Target, an insect (Neoptera) acylphosphatase: MPKECSNAKLVVLEKESPTHSDEQSENTATMASREIIHVEFEVYGKVQGVFFRKNTVDQASKLKLKGWCMNTPSGTVKGAMEGDAASIREMKHWLANVGSKMSRIDKAEFRNEKSISTFTFPNFSVRH

Starting binder, a nanobody: QVQLVESGGGLVQAGGSLRLSCAASGNLFRIYSMGWYRQTPGSQRELVATIYAYRNKFAGNTNYVDSVKGRFTISGDNAKNTVYLQMSSLKPEDTAVYYCNLKDFDLRSVESYNYWGQGTQVTVSS

Backbone model:
Amino acid sequence: MPKECSNAKLVVLEKESPTHSDEQSENTATMASREIIHVEFEVYGKVQGVFFRKNTVDQASKLKLKGWCMNTPSGTVKGAMEGDAASIREMKHWLANVGSKMSRIDKAEFRNEKSISTFTFPNFSVRH
Amino acid sequence: QVQLVESGGGLVQAGGSLRLSCAASGNLFRIYSMGWYRQTPGSQRELVATIYAYRNKFAGNTNYVDSVKGRFTISGDNAKNTVYLQMSSLKPEDTAVYYCNLKDFDLRSVESYNYWGQGTQVTVSS
């Protein structure tokens, strides 16, 4: 991928694009230890004033993710999340397709995804 | 393996309504989407509507192709693992074979698996 993907506001749809991990996974090591994935997100739609942040905190905590979320002045919810790869993938699906009951999600963007060695945040909380 | 059982097609006059259903059975992951695609002869299947299921519950967030917004509604019945496409204000342009689709997401391997129903003819006469 281009180096600019970390700053792009690319819509990441959990569509059936061939994942690079089907058969040519990105050198998934067979001896890989516990890795922590860090990724940043922004969710567009009717996502403010509908308990989206509260539900995001609850959902992330259930998945043992750490990070934060906040409302933006432009009407979106943004944040960061860290955890094991499977939980991160599950949370991506939730942010893009489920959300809070009263929300309407138009798209979710994910940026700056990287492997890290230690958690940056102590829990998952709302930022103001 | 996953099976899809479709029902509800048929012939209807323009302006009328029809309800399609699709029941899923088999071993599903905790995240999958279900929906409807439609196809006319000589064209590729096009998306009509989708809804996600998460941990045995259909999500309220849904997607529609623009041409059916306001006329079609997709919904799910958690207990029966069944989705419905309520089609209202039908137009001759809605005539097509409608295929139920299920996309099952394996979070561990990052694989997705598509399953298709056999298709149900919907014909809208003027």

The site consists of the target's helical residues Gln59, Leu63, Ala86, Arg89, Glu90, His93, Trp94, Asn97 and Val98, with Lys9 and Lys15 in loops. Numbering runs sequentially along each chain, without an antibody scheme. All structures and outcomes here are computed, and none has been measured. Each round mutates the template, the best binder so far, and is compared with it.

Q: Is binding gained or reduced with Tyr54 to His and Phe105 to Thr?

A: Greatly reduced, by prediction. In the template, CDR2's Tyr54 hydrogen-bonds to the target's Gln59 and Glu90 and lies against them, Trp94 and Val98. CDR3's Phe105 rests on the target's His93. Both replacements are smaller and may leave gaps, but the variant has no reliable placement to inspect.

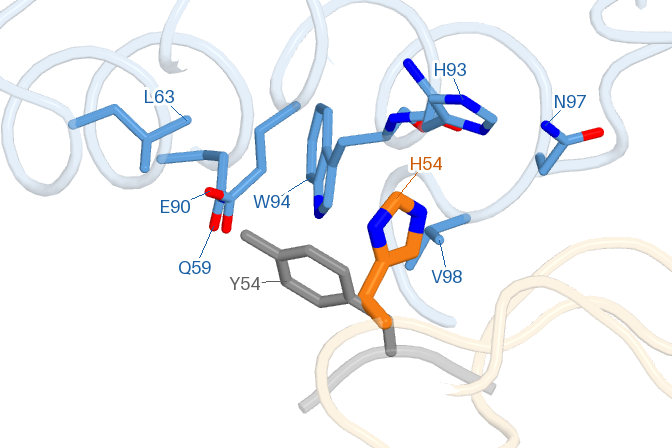
Tyr54 to His near the target's Gln59, Glu90 and Trp94, with the old side chain gray, the new one orange and target residues blue. Each close-up shows one of several predicted models, with close polar atoms joined by dashes; a bond that most other predictions lack is treated as absent in the text.

Q: Do Tyr54 to Asn, Phe105 to Leu and Ser109 to Met favour or disfavour binding?

A: They are predicted to disfavour it strongly. The same aromatic rings are lost, while Ser109 in CDR3 only grazes the target's Ser21. The binding geometry becomes uncertain, and no single mutation can be blamed.

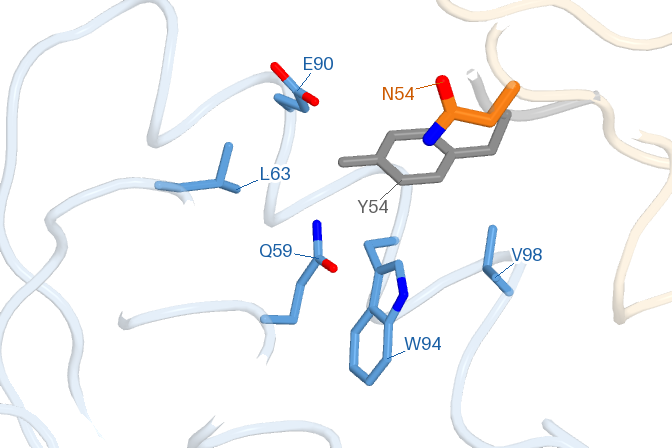
Tyr54 to Asn, overlaid on the template's pose near the target's Gln59, Glu90 and Trp94.

Q: Does Ala59 to Thr reduce binding?

A: Yes, sharply, in the prediction. The binder's Ala59, in CDR2, sits against the target's Val98. Branched threonine may not fit there in this pose, though no dependable model of the variant confirms it.

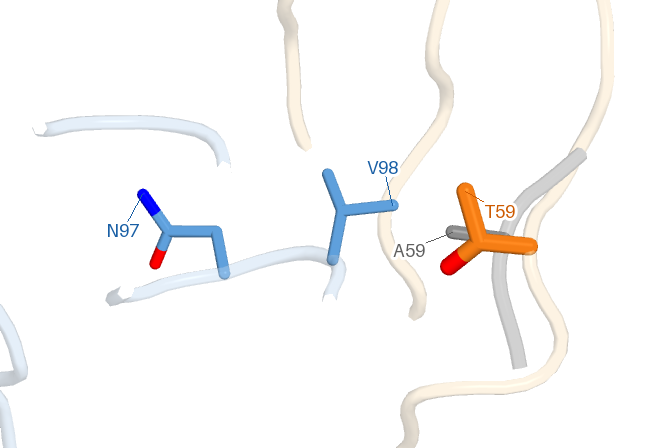
Ala59 to Thr beside the target's Asn97 and Val98.

Q: Do Leu107 to Asn and Arg108 to Asn make this a better binder?

A: No, a much worse one is predicted. In CDR3, Leu107 lies against the target's Arg89 and Glu90 and hydrogen-bonds to Arg89 through its backbone, while Arg108 merely brushes Arg89. Losing leucine's nonpolar surface may matter, but the mutations come together and the variant's position is unclear.

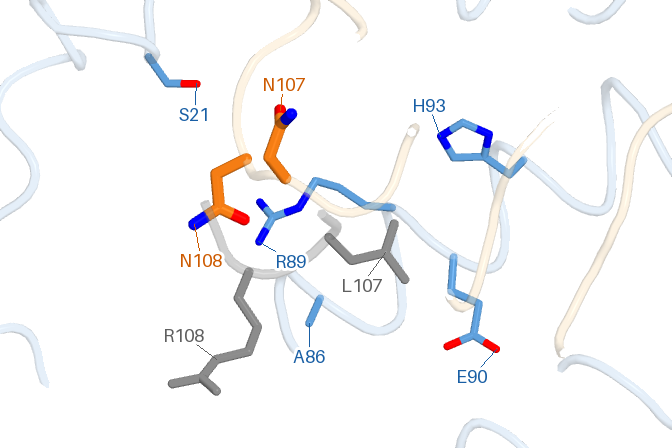
Leu107 to Asn and Arg108 to Asn, overlaid near the target's Ala86, Arg89 and Glu90.

Q: How do Tyr52 to Phe, Arg55 to Ser and Arg108 to Leu affect the bound state?

A: The modelled bound state is greatly destabilised. In CDR2, Tyr52 leans on the target's Asn97, and Arg55 forms a salt bridge with its Glu90. Serine cannot keep that charge pair, which is one possible cause. No trustworthy pose emerges.

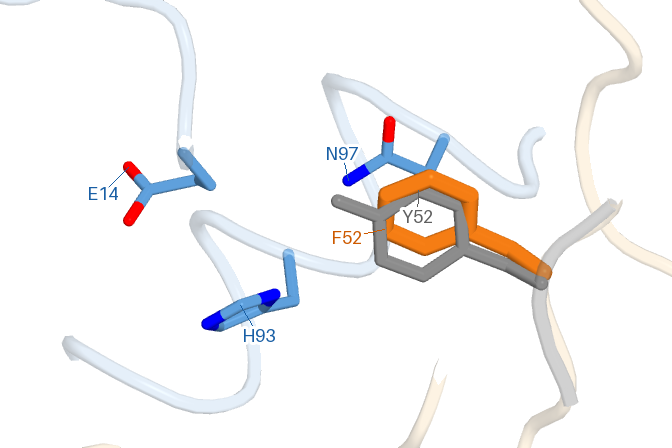
Tyr52 to Phe, overlaid near the target's His93 and Asn97.

Q: Is binding gained or reduced with Tyr54 to Asp?

A: Predicted binding is greatly reduced, and here the mutation stands alone. Aspartate probably cannot reach across the target's Gln59, Trp94 and Val98 as tyrosine does, and it would bring negative charge near Glu90. The variant finds no convincing placement.

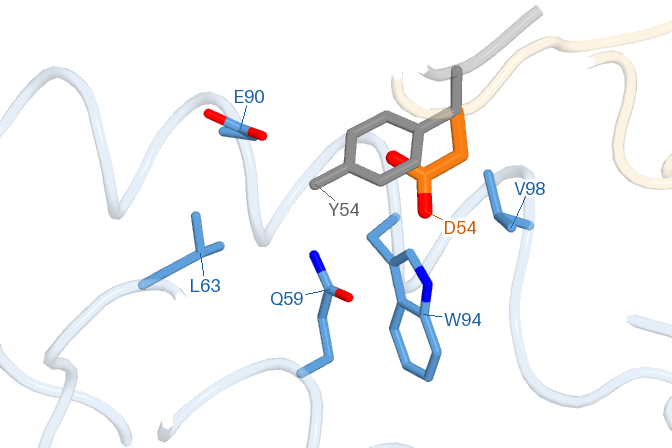
Tyr54 to Asp, overlaid near the target's Gln59, Glu90, Trp94 and Val98.

Q: Does Leu28 to Ile favour or disfavour binding?

A: It favours predicted binding, and the variant becomes the template. Neither side chain at this CDR1 position touches the target consistently. The pose shifts, and the binder's Ala59 leaves the target's Val98. The contacts do not explain the gain, though an effect on loop shape is possible.

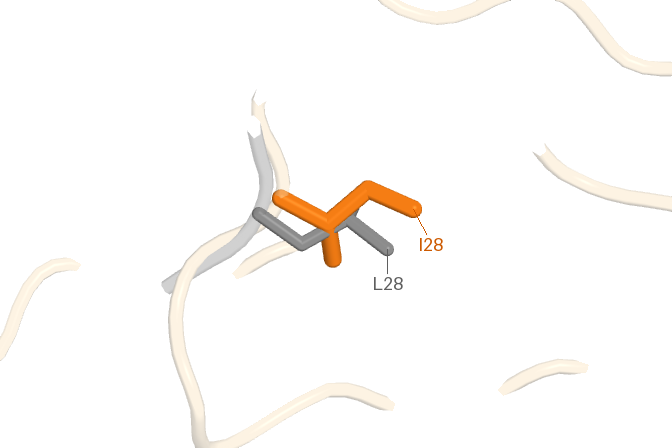
Leu28 to Ile, with no target residue close enough to draw.

Q: Do Ala59 to Thr and Val110 to Asp reduce binding?

A: No, they increase it in the prediction, and both are carried forward. CDR3's Val110 only skims the target's Lys9 and Arg89, whereas Asp110 settles against Arg89, a plausible partner for its negative charge. The binder's position 59 now has no lasting contact as either residue, perhaps why threonine is tolerated this time. The pose shifts again, parting framework Asn61 from the target's Asn97 and breaking Ser109's backbone hydrogen bond to Arg89. Neither mutation can take sole credit.

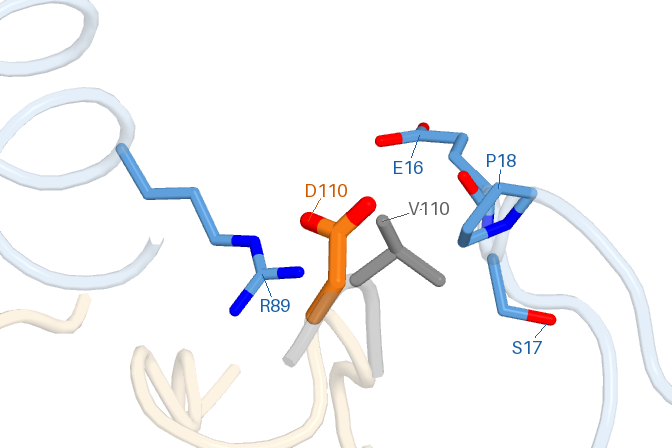
Val110 to Asp near the target's Glu16, Pro18 and Arg89.

Q: Do Arg30 to Lys, Tyr32 to Phe and Asp104 to Ser make this a better binder?

A: Yes, by prediction, and all three enter the template. In CDR1, Lys30 keeps the salt bridge that arginine makes with the target's Glu90. Positions 32 in CDR1 and 104 in CDR3 make no regular contact before or after. The binder adopts a different pose, but these contacts leave the improvement unexplained.

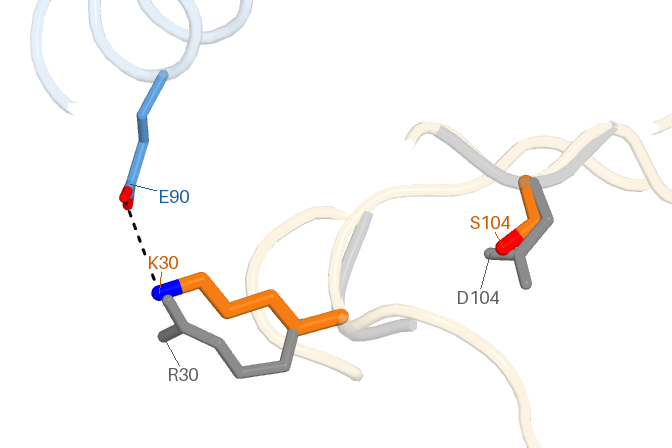
Arg30 to Lys and Asp104 to Ser, shown with the target's Glu90.

Q: How do Phe105 to Gln and Leu107 to Phe affect the bound state?

A: The computed bound state is destabilised, so the template stays. In a changed pose, Gln105 gives up phenylalanine's contact with the target's His93. Phe107 keeps leucine's contacts with Arg89 and Glu90, backbone hydrogen bond included, and also reaches His93. A ring arriving from there apparently does not make up for the one lost.

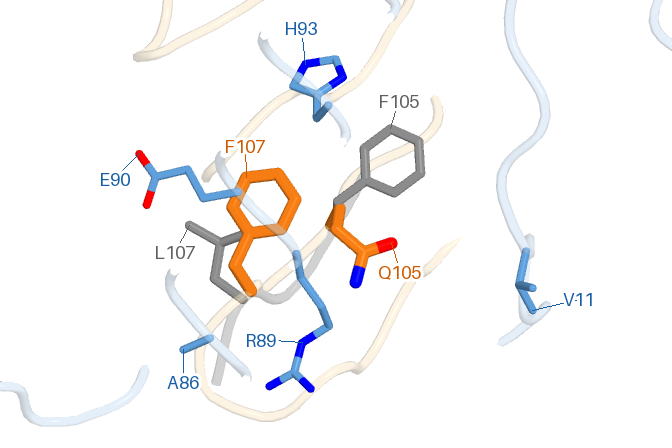
Phe105 to Gln and Leu107 to Phe near the target's Arg89, Glu90 and His93.

Q: Is binding gained or reduced with Tyr52 to Ser and Arg55 to His?

A: Greatly reduced, as modelled. In this template, Tyr52 hydrogen-bonds to the target's His93 and Asn97 as well as resting on Asn97. The much shorter Ser52 makes only glancing contact with Asn97 and Val98. His55, likely uncharged, replaces the salt bridge to Glu90 with a hydrogen bond. The pose changes, and either loss could contribute.

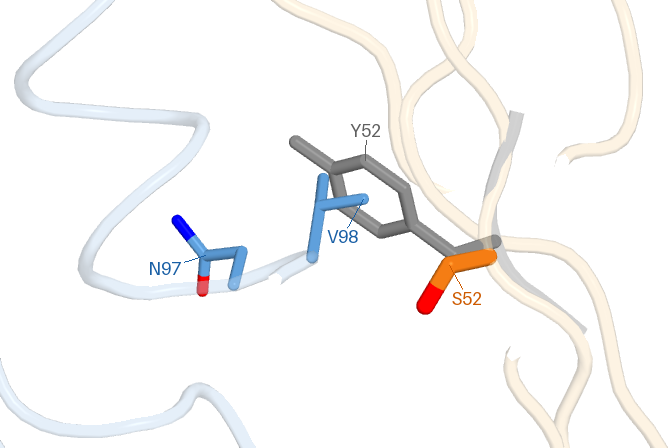
Tyr52 to Ser beside the target's Asn97 and Val98.

Q: Do Lys30 to His, Tyr54 to Met and Asp110 to Trp favour or disfavour binding?

A: They are expected to disfavour it heavily. The template's Lys30 forms a salt bridge with the target's Glu90, and Asp110 now forms one with Arg89. The replacements are poorly suited to either, and methionine lacks Tyr54's hydroxyl. The variant cannot be placed with confidence, and the effects cannot be separated.

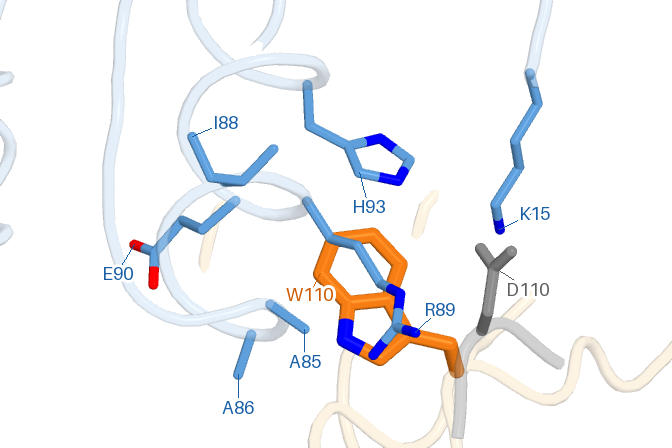
Asp110 to Trp, overlaid near the target's Lys15, Ala86 and Arg89.

Q: Do Tyr54 to Trp, Arg55 to Lys and Phe105 to Leu reduce binding?

A: Yes, a large drop is predicted, with no settled pose. Each swap keeps its broad chemical class. Yet tryptophan lacks the hydroxyl suited to the target's Gln59 and Glu90, lysine has less reach toward Glu90, and leucine offers His93 no flat ring. Shape may matter as much as class.

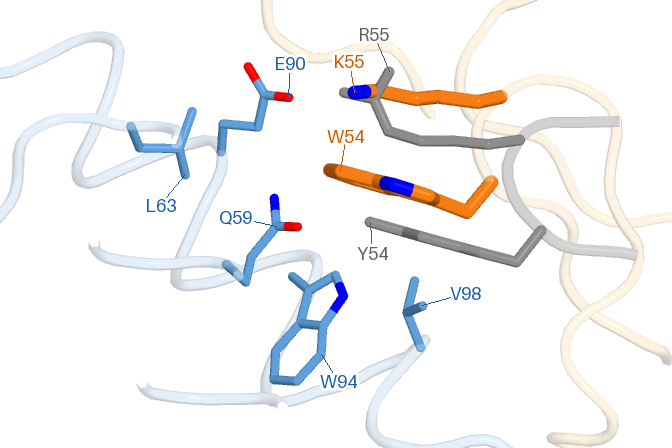
Tyr54 to Trp and Arg55 to Lys near the target's Gln59, Glu90 and Trp94.

Q: Does Tyr52 to Thr make this a better binder?

A: No, a far worse one in the prediction. Thr52 still touches the target's Asn97, but the hydrogen bonds to His93 and Asn97 disappear. The pose shifts and the binder's Asn61 comes to rest on Asn97, without rescuing it. As with serine, a hydroxyl on a short side chain seems unable to replace tyrosine's.

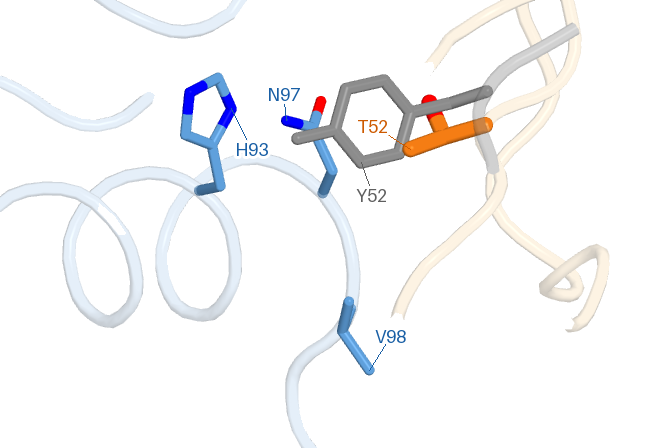
Tyr52 to Thr near the target's His93, Asn97 and Val98.

Q: How does Tyr54 to Asn affect the bound state?

A: The predicted bound state is severely destabilised, with no clear pose. Asparagine can hydrogen-bond, but is probably too short to reach the target's Gln59 and Glu90 while covering Trp94 and Val98. Since it is neutral, charge repulsion is unlikely to be the whole explanation for aspartate's earlier result.

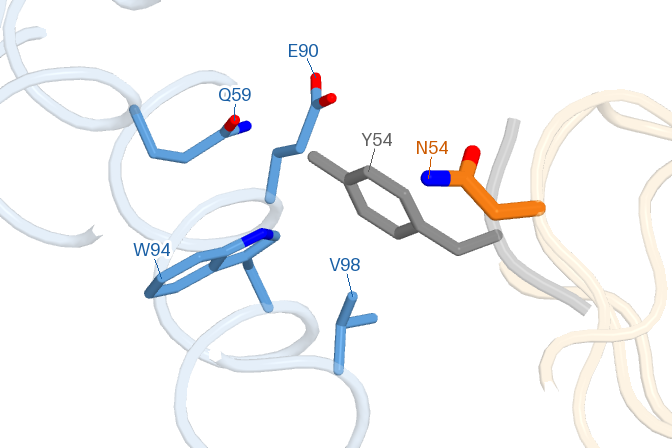
Tyr54 to Asn, overlaid near the target's Gln59, Glu90, Trp94 and Val98.

The best design is the template from round 9, carrying Leu28 to Ile, Arg30 to Lys, Tyr32 to Phe, Ala59 to Thr, Asp104 to Ser and Val110 to Asp. It is predicted to bind far better than the start, with a confidently modelled interface.

Final binder: QVQLVESGGGLVQAGGSLRLSCAASGNIFKIFSMGWYRQTPGSQRELVATIYAYRNKFTGNTNYVDSVKGRFTISGDNAKNTVYLQMSSLKPEDTAVYYCNLKSFDLRSDESYNYWGQGTQVTVSS

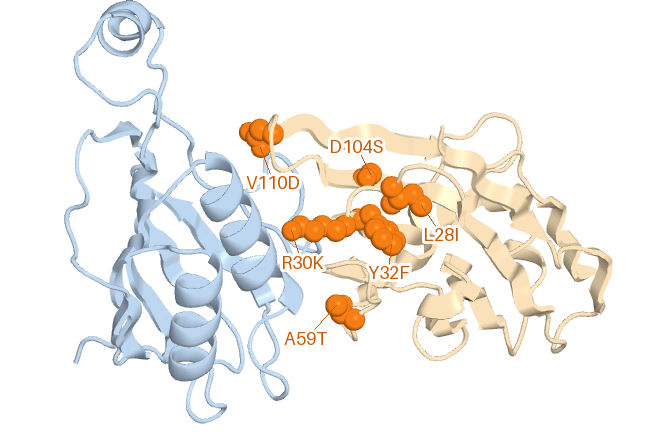
The final complex, with the target pale blue, the binder pale orange and side chains that differ from the start as orange spheres.

Against this target, the predictions favour tyrosine at binder positions 54 and 52, where single mutations give the clearest evidence. Tyr54 hydrogen-bonds to the target's Gln59 and Glu90 while covering Trp94 and Val98, and Tyr52 hydrogen-bonds to His93 and Asn97.

On evidence from combined mutations, they also favour complementary charges: Lys30 and Arg55 facing the target's Glu90, and Asp110 facing its Arg89. Nonpolar side chains complete the interface, with Ile31 and Phe105 on the target's His93 and Leu107 on Arg89 and Glu90. The backbone at binder positions 107 and 108 hydrogen-bonds to Arg89, and framework Asn61 to the backbone of Asn97.

The predictions argue against shortening either tyrosine, giving up the salt bridges, removing Phe105's ring, or enlarging the binder's position 59 while it touches Val98. The modelled gains come with the central contacts kept and with changes mostly around them, each accompanied by a change of pose.